# Antibody Fv mutations against a DUF5615 domain-containing protein

The target is a DUF5615 domain-containing protein from the Microgenomates group: MSKKLKFIADESLEYSIVLWLRKLNYDVIAIAEDFPSLEDERVLEKATQETRIIITNDKDFGDLIFLKQLPHKGVVLLRFRTEVVKTKIKFLKSFLKNYSNKIINKFTVIDESKIRIRKSEDS

The starting antibody Fv has these variable domains: VH: EVQLLESGGGLVQPGGSLRLSCAASGFTFSTYLMAWVRQAPGKGLEWVSRISPDSVRIHYADSVKGRFTISRDNSKNTLYLQMNSLRAEDTAVYYCAGYEPPKRKRSSGSSHRRFQHWGQGTLVTVSS VL: DIQMTQSPSSLSASVGDRVTITCRASQSISKGLAWYQQKPGKAPKLLIYKASKLQTGVPSRFSGSGSGTEFSLTISGLQPDDFATYYCQQQDGYSSTFGQGTKVEIK

In the starting model, the antibody binds around target residues Ala32 to Ser37, where an acidic helical segment runs into a loop. CDR-H2 also reaches Tyr15, Leu19, Arg22 and Asp27, CDR-H3 extends to Glu14 and Glu83, and the light chain meets Ile29, Arg42 and Glu50. Heavy- and light-chain residues carry the prefixes H: and L: and are numbered sequentially along each chain; unprefixed numbered residues belong to the target. All structures are models, and every effect on binding is a computed estimate that has not been tested by experiment.

## 1. H:S52T

This CDR-H2 mutation is predicted to be neutral. H:Ser52 only grazes Arg22 and Glu33, whereas threonine, with its extra methyl group, rests against Glu33. Elsewhere, H:Pro101 loses contact with Ala32, and L:Ser28 loses its hydrogen bond to Arg42. There appears to be room for a methyl group but no net benefit, and serine stays.

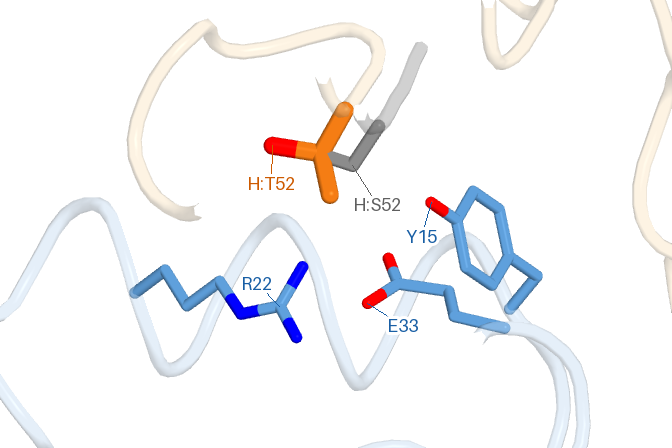
H:S52T near Tyr15, Arg22 and Glu33, with the old side chain in gray, the new one in orange and target residues in blue. Only one of the repeated predictions is pictured each time, with dashes for its possible hydrogen bonds; a bond that most other predictions lack is treated as absent in the text.

## 2. H:R114Y

With tyrosine at this CDR-H3 position, the antibody is predicted to bind worse. H:Arg114 lies against Pro36 and hydrogen-bonds to the backbone of Glu33 and Asp34. Tyrosine keeps only the Pro36 contact, and the H:Arg57 salt bridge to Asp34 also disappears. New interactions of H:Lys105 with Glu11 and Asp40 do not compensate. Arginine is retained, and its advantage probably lies in donating hydrogen bonds to exposed backbone carbonyls.

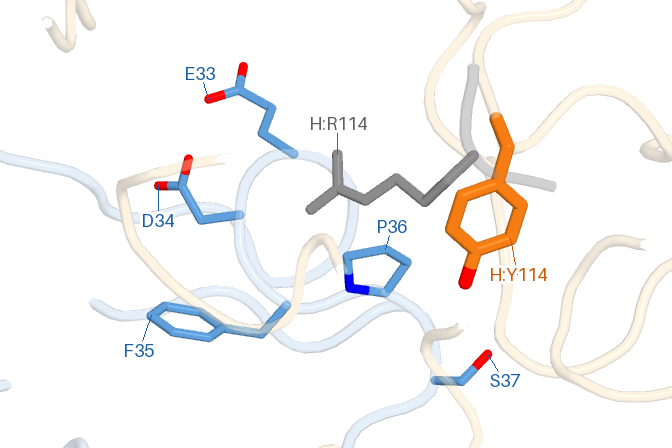
H:R114Y beside target residues Glu33 to Ser37.

## 3. H:R57L

Leucine at this CDR-H2 position is predicted to be strongly deleterious. H:Arg57 forms salt bridges with Asp27 and Asp34, despite lying close to the like charges of Arg22 and Arg52. Leucine cannot pair with either carboxylate, a plausible cause. The mutant cannot be placed reliably on the target, however, so its contacts are unknown. It is discarded.

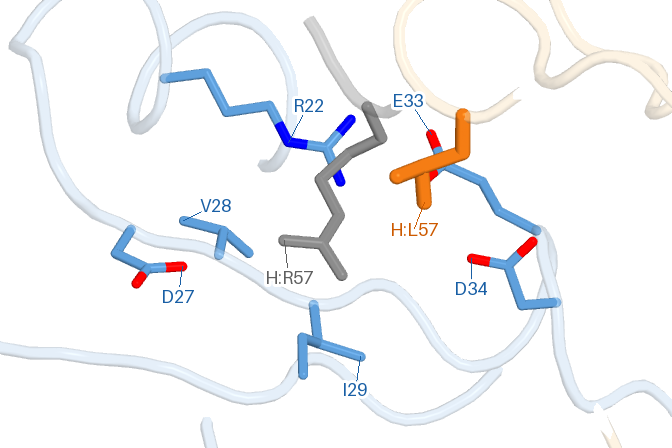
H:R57L with Arg22, Asp27, Val28, Ile29, Glu33 and Asp34.

## 4. H:S111E

Predicted binding is essentially unchanged by this CDR-H3 mutation. Neither serine nor glutamate makes a persistent contact with the target, which may explain why the added charge is tolerated. The H:Pro101–Ala32, L:Ser28–Arg42 and L:Asp92–Phe35 contacts lapse without evident cost. The starting sequence remains the best design so far.

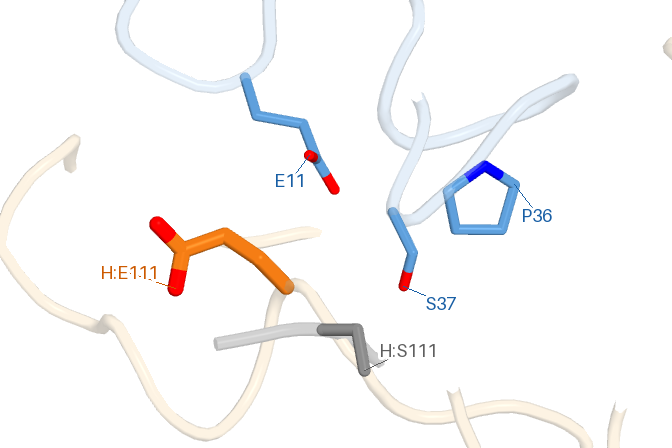
H:S111E with Glu11, Pro36 and Ser37.

## 5. H:R106Q

Removing this positive charge from CDR-H3 is predicted to be neutral. H:Arg106 has no stable partner on the target, and glutamine merely brushes Glu11. H:Arg113 gains contact with Pro36, while the H:Pro101–Ala32 and L:Ser28–Arg42 contacts drop out. A charge without a partner seems to contribute little, and the mutation is not adopted.

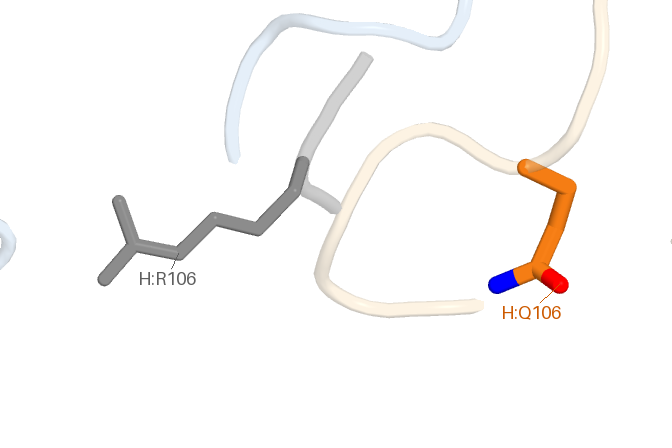
H:R106Q, with the previous antibody superimposed on the new pose and no target residue near enough to show.

## 6. L:K31L

This CDR-L1 mutant is predicted to bind about as well as the best design so far. L:Lys31 only skims Ser37, and leucine finds no lasting contact, so its hydrophobic surface apparently has nothing to bury against. The L:Ser28–Arg42 and L:Asp92–Phe35 contacts are again lost. Lysine stays.

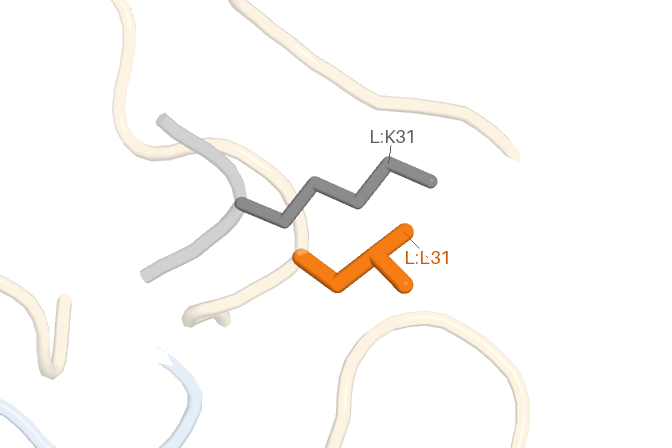
L:K31L, with no target residue near enough to show.

## 7. L:G93I

The mutant carrying isoleucine in CDR-L3 is predicted to bind far worse. L:Gly93 makes a backbone-to-backbone hydrogen bond with Asp34, which brings the two chains close together. A bulky, β-branched residue may crowd this approach or distort the loop, although the modeled complex is too uncertain to tell. The mutation is dropped.

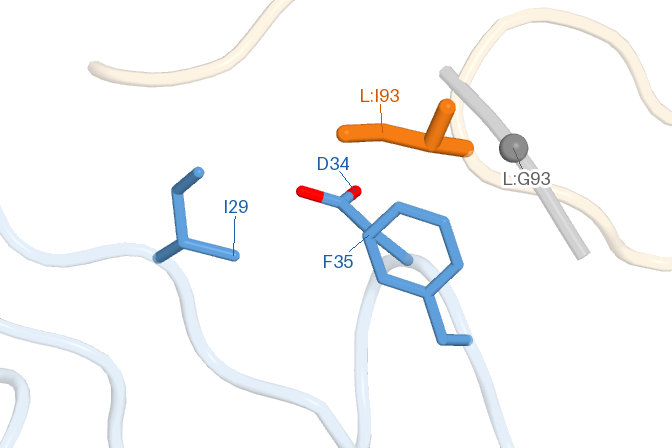
L:G93I next to Ile29, Asp34 and Phe35.

## 8. L:G93S

Serine at the same position is predicted to be beneficial. It gives up glycine's backbone hydrogen bond and makes only glancing contact with Asp34 and Phe35, so its own contacts do not explain the gain. L:Asp92, however, trades its Phe35 contact for a salt bridge with Arg42, which loses its bond to L:Ser28. H:Lys105 also engages Glu11, including through a backbone hydrogen bond. A small side chain may reposition the loop favorably without crowding it. This mutant becomes the best design so far.

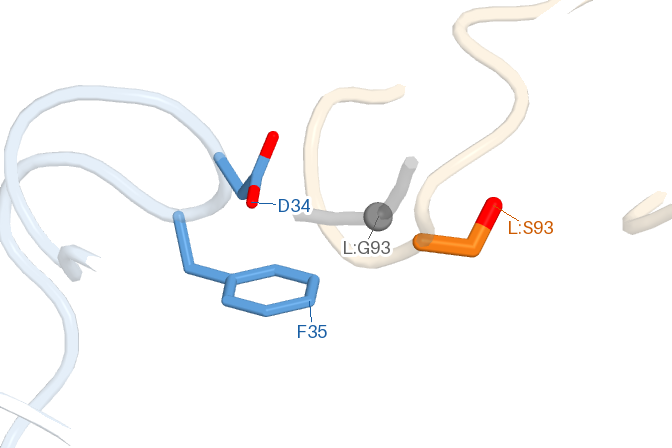
L:G93S beside Asp34 and Phe35.

## 9. L:Q91W

Adding this CDR-L3 mutation gives an antibody that is predicted to bind better. L:Gln91 is only marginally in contact with Asp34 and Phe35, whereas tryptophan sits against Pro36. Aromatic rings are good partners for proline, and covering this nonpolar surface is the likely source of the gain. L:Q91W + L:G93S is carried forward.

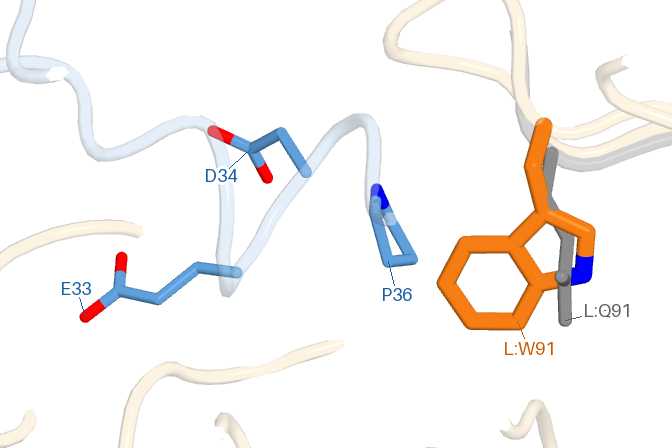
L:Q91W with Glu33, Asp34 and Pro36.

## 10. H:R57E

Reversing the charge at this position is predicted to be deleterious. In the best design so far, H:Arg57 pairs with Asp27 and touches Ile29, still close to Arg22 and Arg52. Glutamate keeps the Ile29 contact and removes the repulsion from those arginines, but it loses the salt bridge and lies near the negative Asp34. Together with H:R57L, this suggests that the nearby aspartates matter more here than the nearby arginines. H:Arg57 is kept.

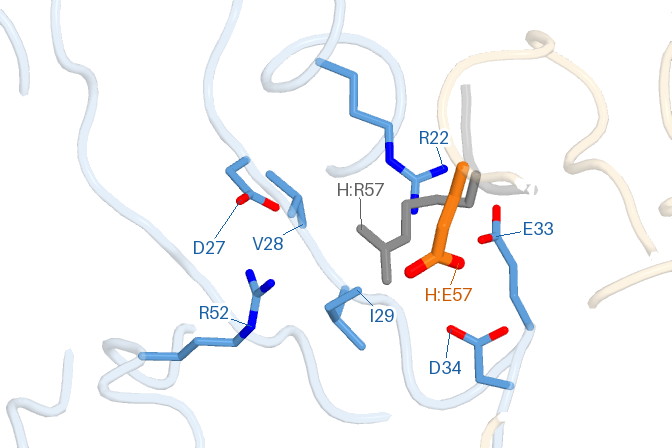
H:R57E among Arg22, Asp27, Ile29, Glu33, Asp34 and Arg52.

## 11. H:P101V

The valine mutant in CDR-H3 is predicted to bind better. H:Pro101 contacts Ala32 and Glu33, while valine leans against the aromatic Tyr15. H:Arg50 also settles against Asp34. Valine's branched hydrocarbon suits a tyrosine ring, and replacing proline may free the backbone to reach it. The best design so far is now H:P101V + L:Q91W + L:G93S.

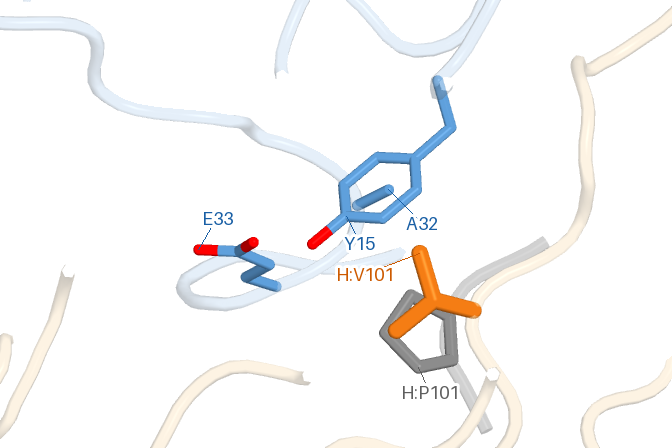
H:P101V with Tyr15, Ala32 and Glu33.

## 12. H:L33N

Asparagine at this CDR-H1 position is predicted to be deleterious. Both side chains contact Glu33, and in the mutant H:Pro53, H:Tyr99 and H:Val101 also engage that residue, while H:Arg50 loses its packing against Asp34. The contacts do not clearly explain the decline. Leucine, which is retained, may cover the aliphatic part of Glu33 better than a polar amide can.

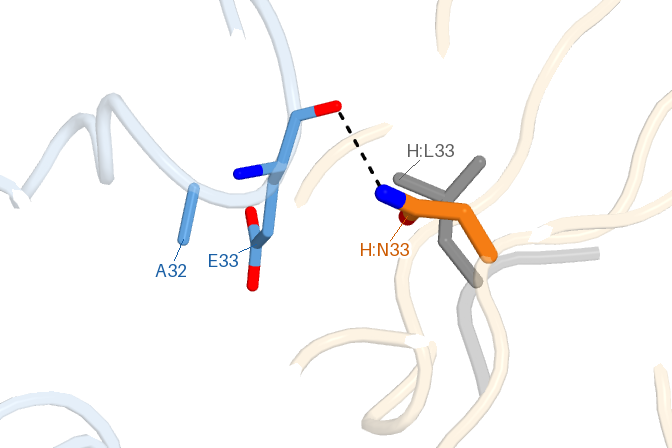
H:L33N beside Ala32 and Glu33.

## 13. H:S52H

This CDR-H2 mutant is predicted to bind much worse. Where serine makes only slight contact, histidine presses against Glu33 and hydrogen-bonds to both Glu33 and Asp34. H:Val101 gains contact with Ala32 and Glu33, but the H:Arg50–Asp34 and H:Asp54–Leu19 packing is lost. Since threonine is tolerated, the larger ring may be displacing its neighbors at a cost that outweighs its hydrogen bonds. Serine remains.

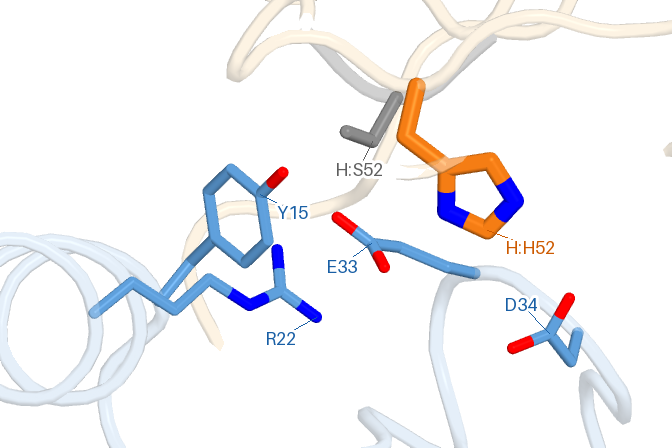
H:S52H with Tyr15, Arg22, Glu33 and Asp34.

## 14. H:K103M

Methionine in CDR-H3 is predicted to be neutral. It preserves the backbone-to-backbone hydrogen bond that H:Lys103 makes with Tyr15 and adds packing against Tyr15 and Ser16, while H:Val101 picks up Ala32. This position probably contributes mainly through its backbone, which both residues supply. The mutation is not carried forward.

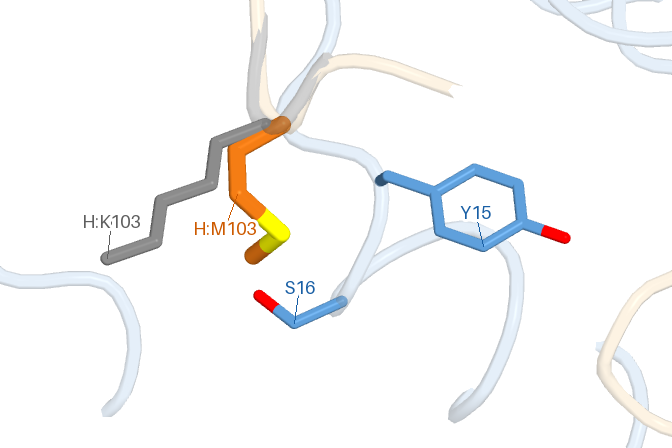
H:K103M beside Tyr15 and Ser16.

## 15. L:S93F

Replacing the CDR-L3 serine with phenylalanine is predicted to be deleterious. Unlike the lightly engaged serine, phenylalanine contacts Ile29, Ile31, Asp34, Phe35, Leu38 and Lys46, and it restores the backbone hydrogen bond to Asp34. H:Tyr99 also gains contacts with Ala32 and Pro36. However, L:Asp92 loses its salt bridge to Arg42, H:Arg57 switches from Asp27 to Asp34, and H:Arg50 no longer packs against Asp34. Accommodating the ring seems to disturb the surrounding interface, consistent with the poor prediction for isoleucine. Serine is kept.

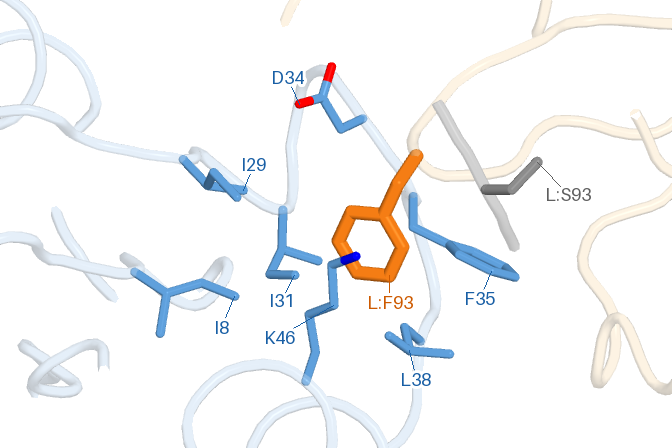
L:S93F among Ile29, Ile31, Asp34, Phe35, Leu38 and Lys46.

## The final design and what the target favors

The best design overall is H:P101V + L:Q91W + L:G93S, which has a confidently modeled interface and is predicted to bind far better than the starting antibody: VH: EVQLLESGGGLVQPGGSLRLSCAASGFTFSTYLMAWVRQAPGKGLEWVSRISPDSVRIHYADSVKGRFTISRDNSKNTLYLQMNSLRAEDTAVYYCAGYEVPKRKRSSGSSHRRFQHWGQGTLVTVSS VL: DIQMTQSPSSLSASVGDRVTITCRASQSISKGLAWYQQKPGKAPKLLIYKASKLQTGVPSRFSGSGSGTEFSLTISGLQPDDFATYYCQQWDSYSSTFGQGTKVEIK

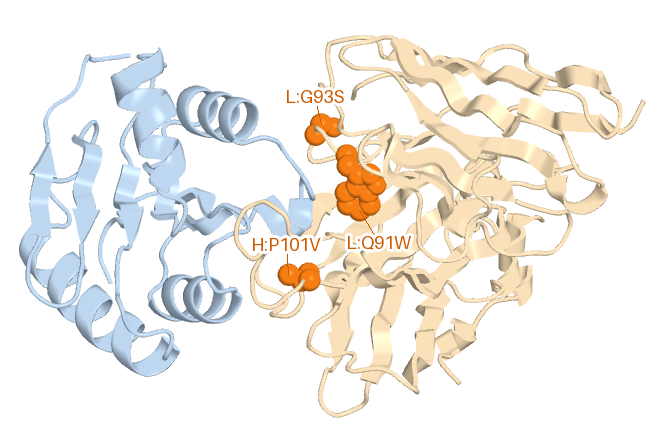
The final complex, with the target in pale blue, the antibody in pale orange and the mutated side chains as orange spheres.

The predictions favor nonpolar side chains against the target's exposed rings: an aromatic residue at L:91 for Pro36 and a compact hydrophobic one at H:101 for Tyr15. They also favor leucine over asparagine at H:33, against Glu33, and arginine at both H:57, for Asp27, and H:114, for the backbone around Ala32 to Asp34.

The final model is further supported by positions not mutated here. H:Arg50, H:Arg104, H:Lys105 and L:Lys50 pair with target carboxylates, H:Asp54 pairs with Arg22, and L:Asp92 pairs with Arg42 and Lys46. L:Tyr94 covers Ile29 and Phe35 and hydrogen-bonds to Glu50.

Near Glu33 and Asp34, the predictions favor small residues, with serine at L:93 and serine or threonine at H:52. Bulky side chains at these two positions are best avoided even when they add contacts, as is the loss of either arginine at H:57 or H:114. The mutations tried at H:103, H:106, H:111 and L:31 offer no predicted gain.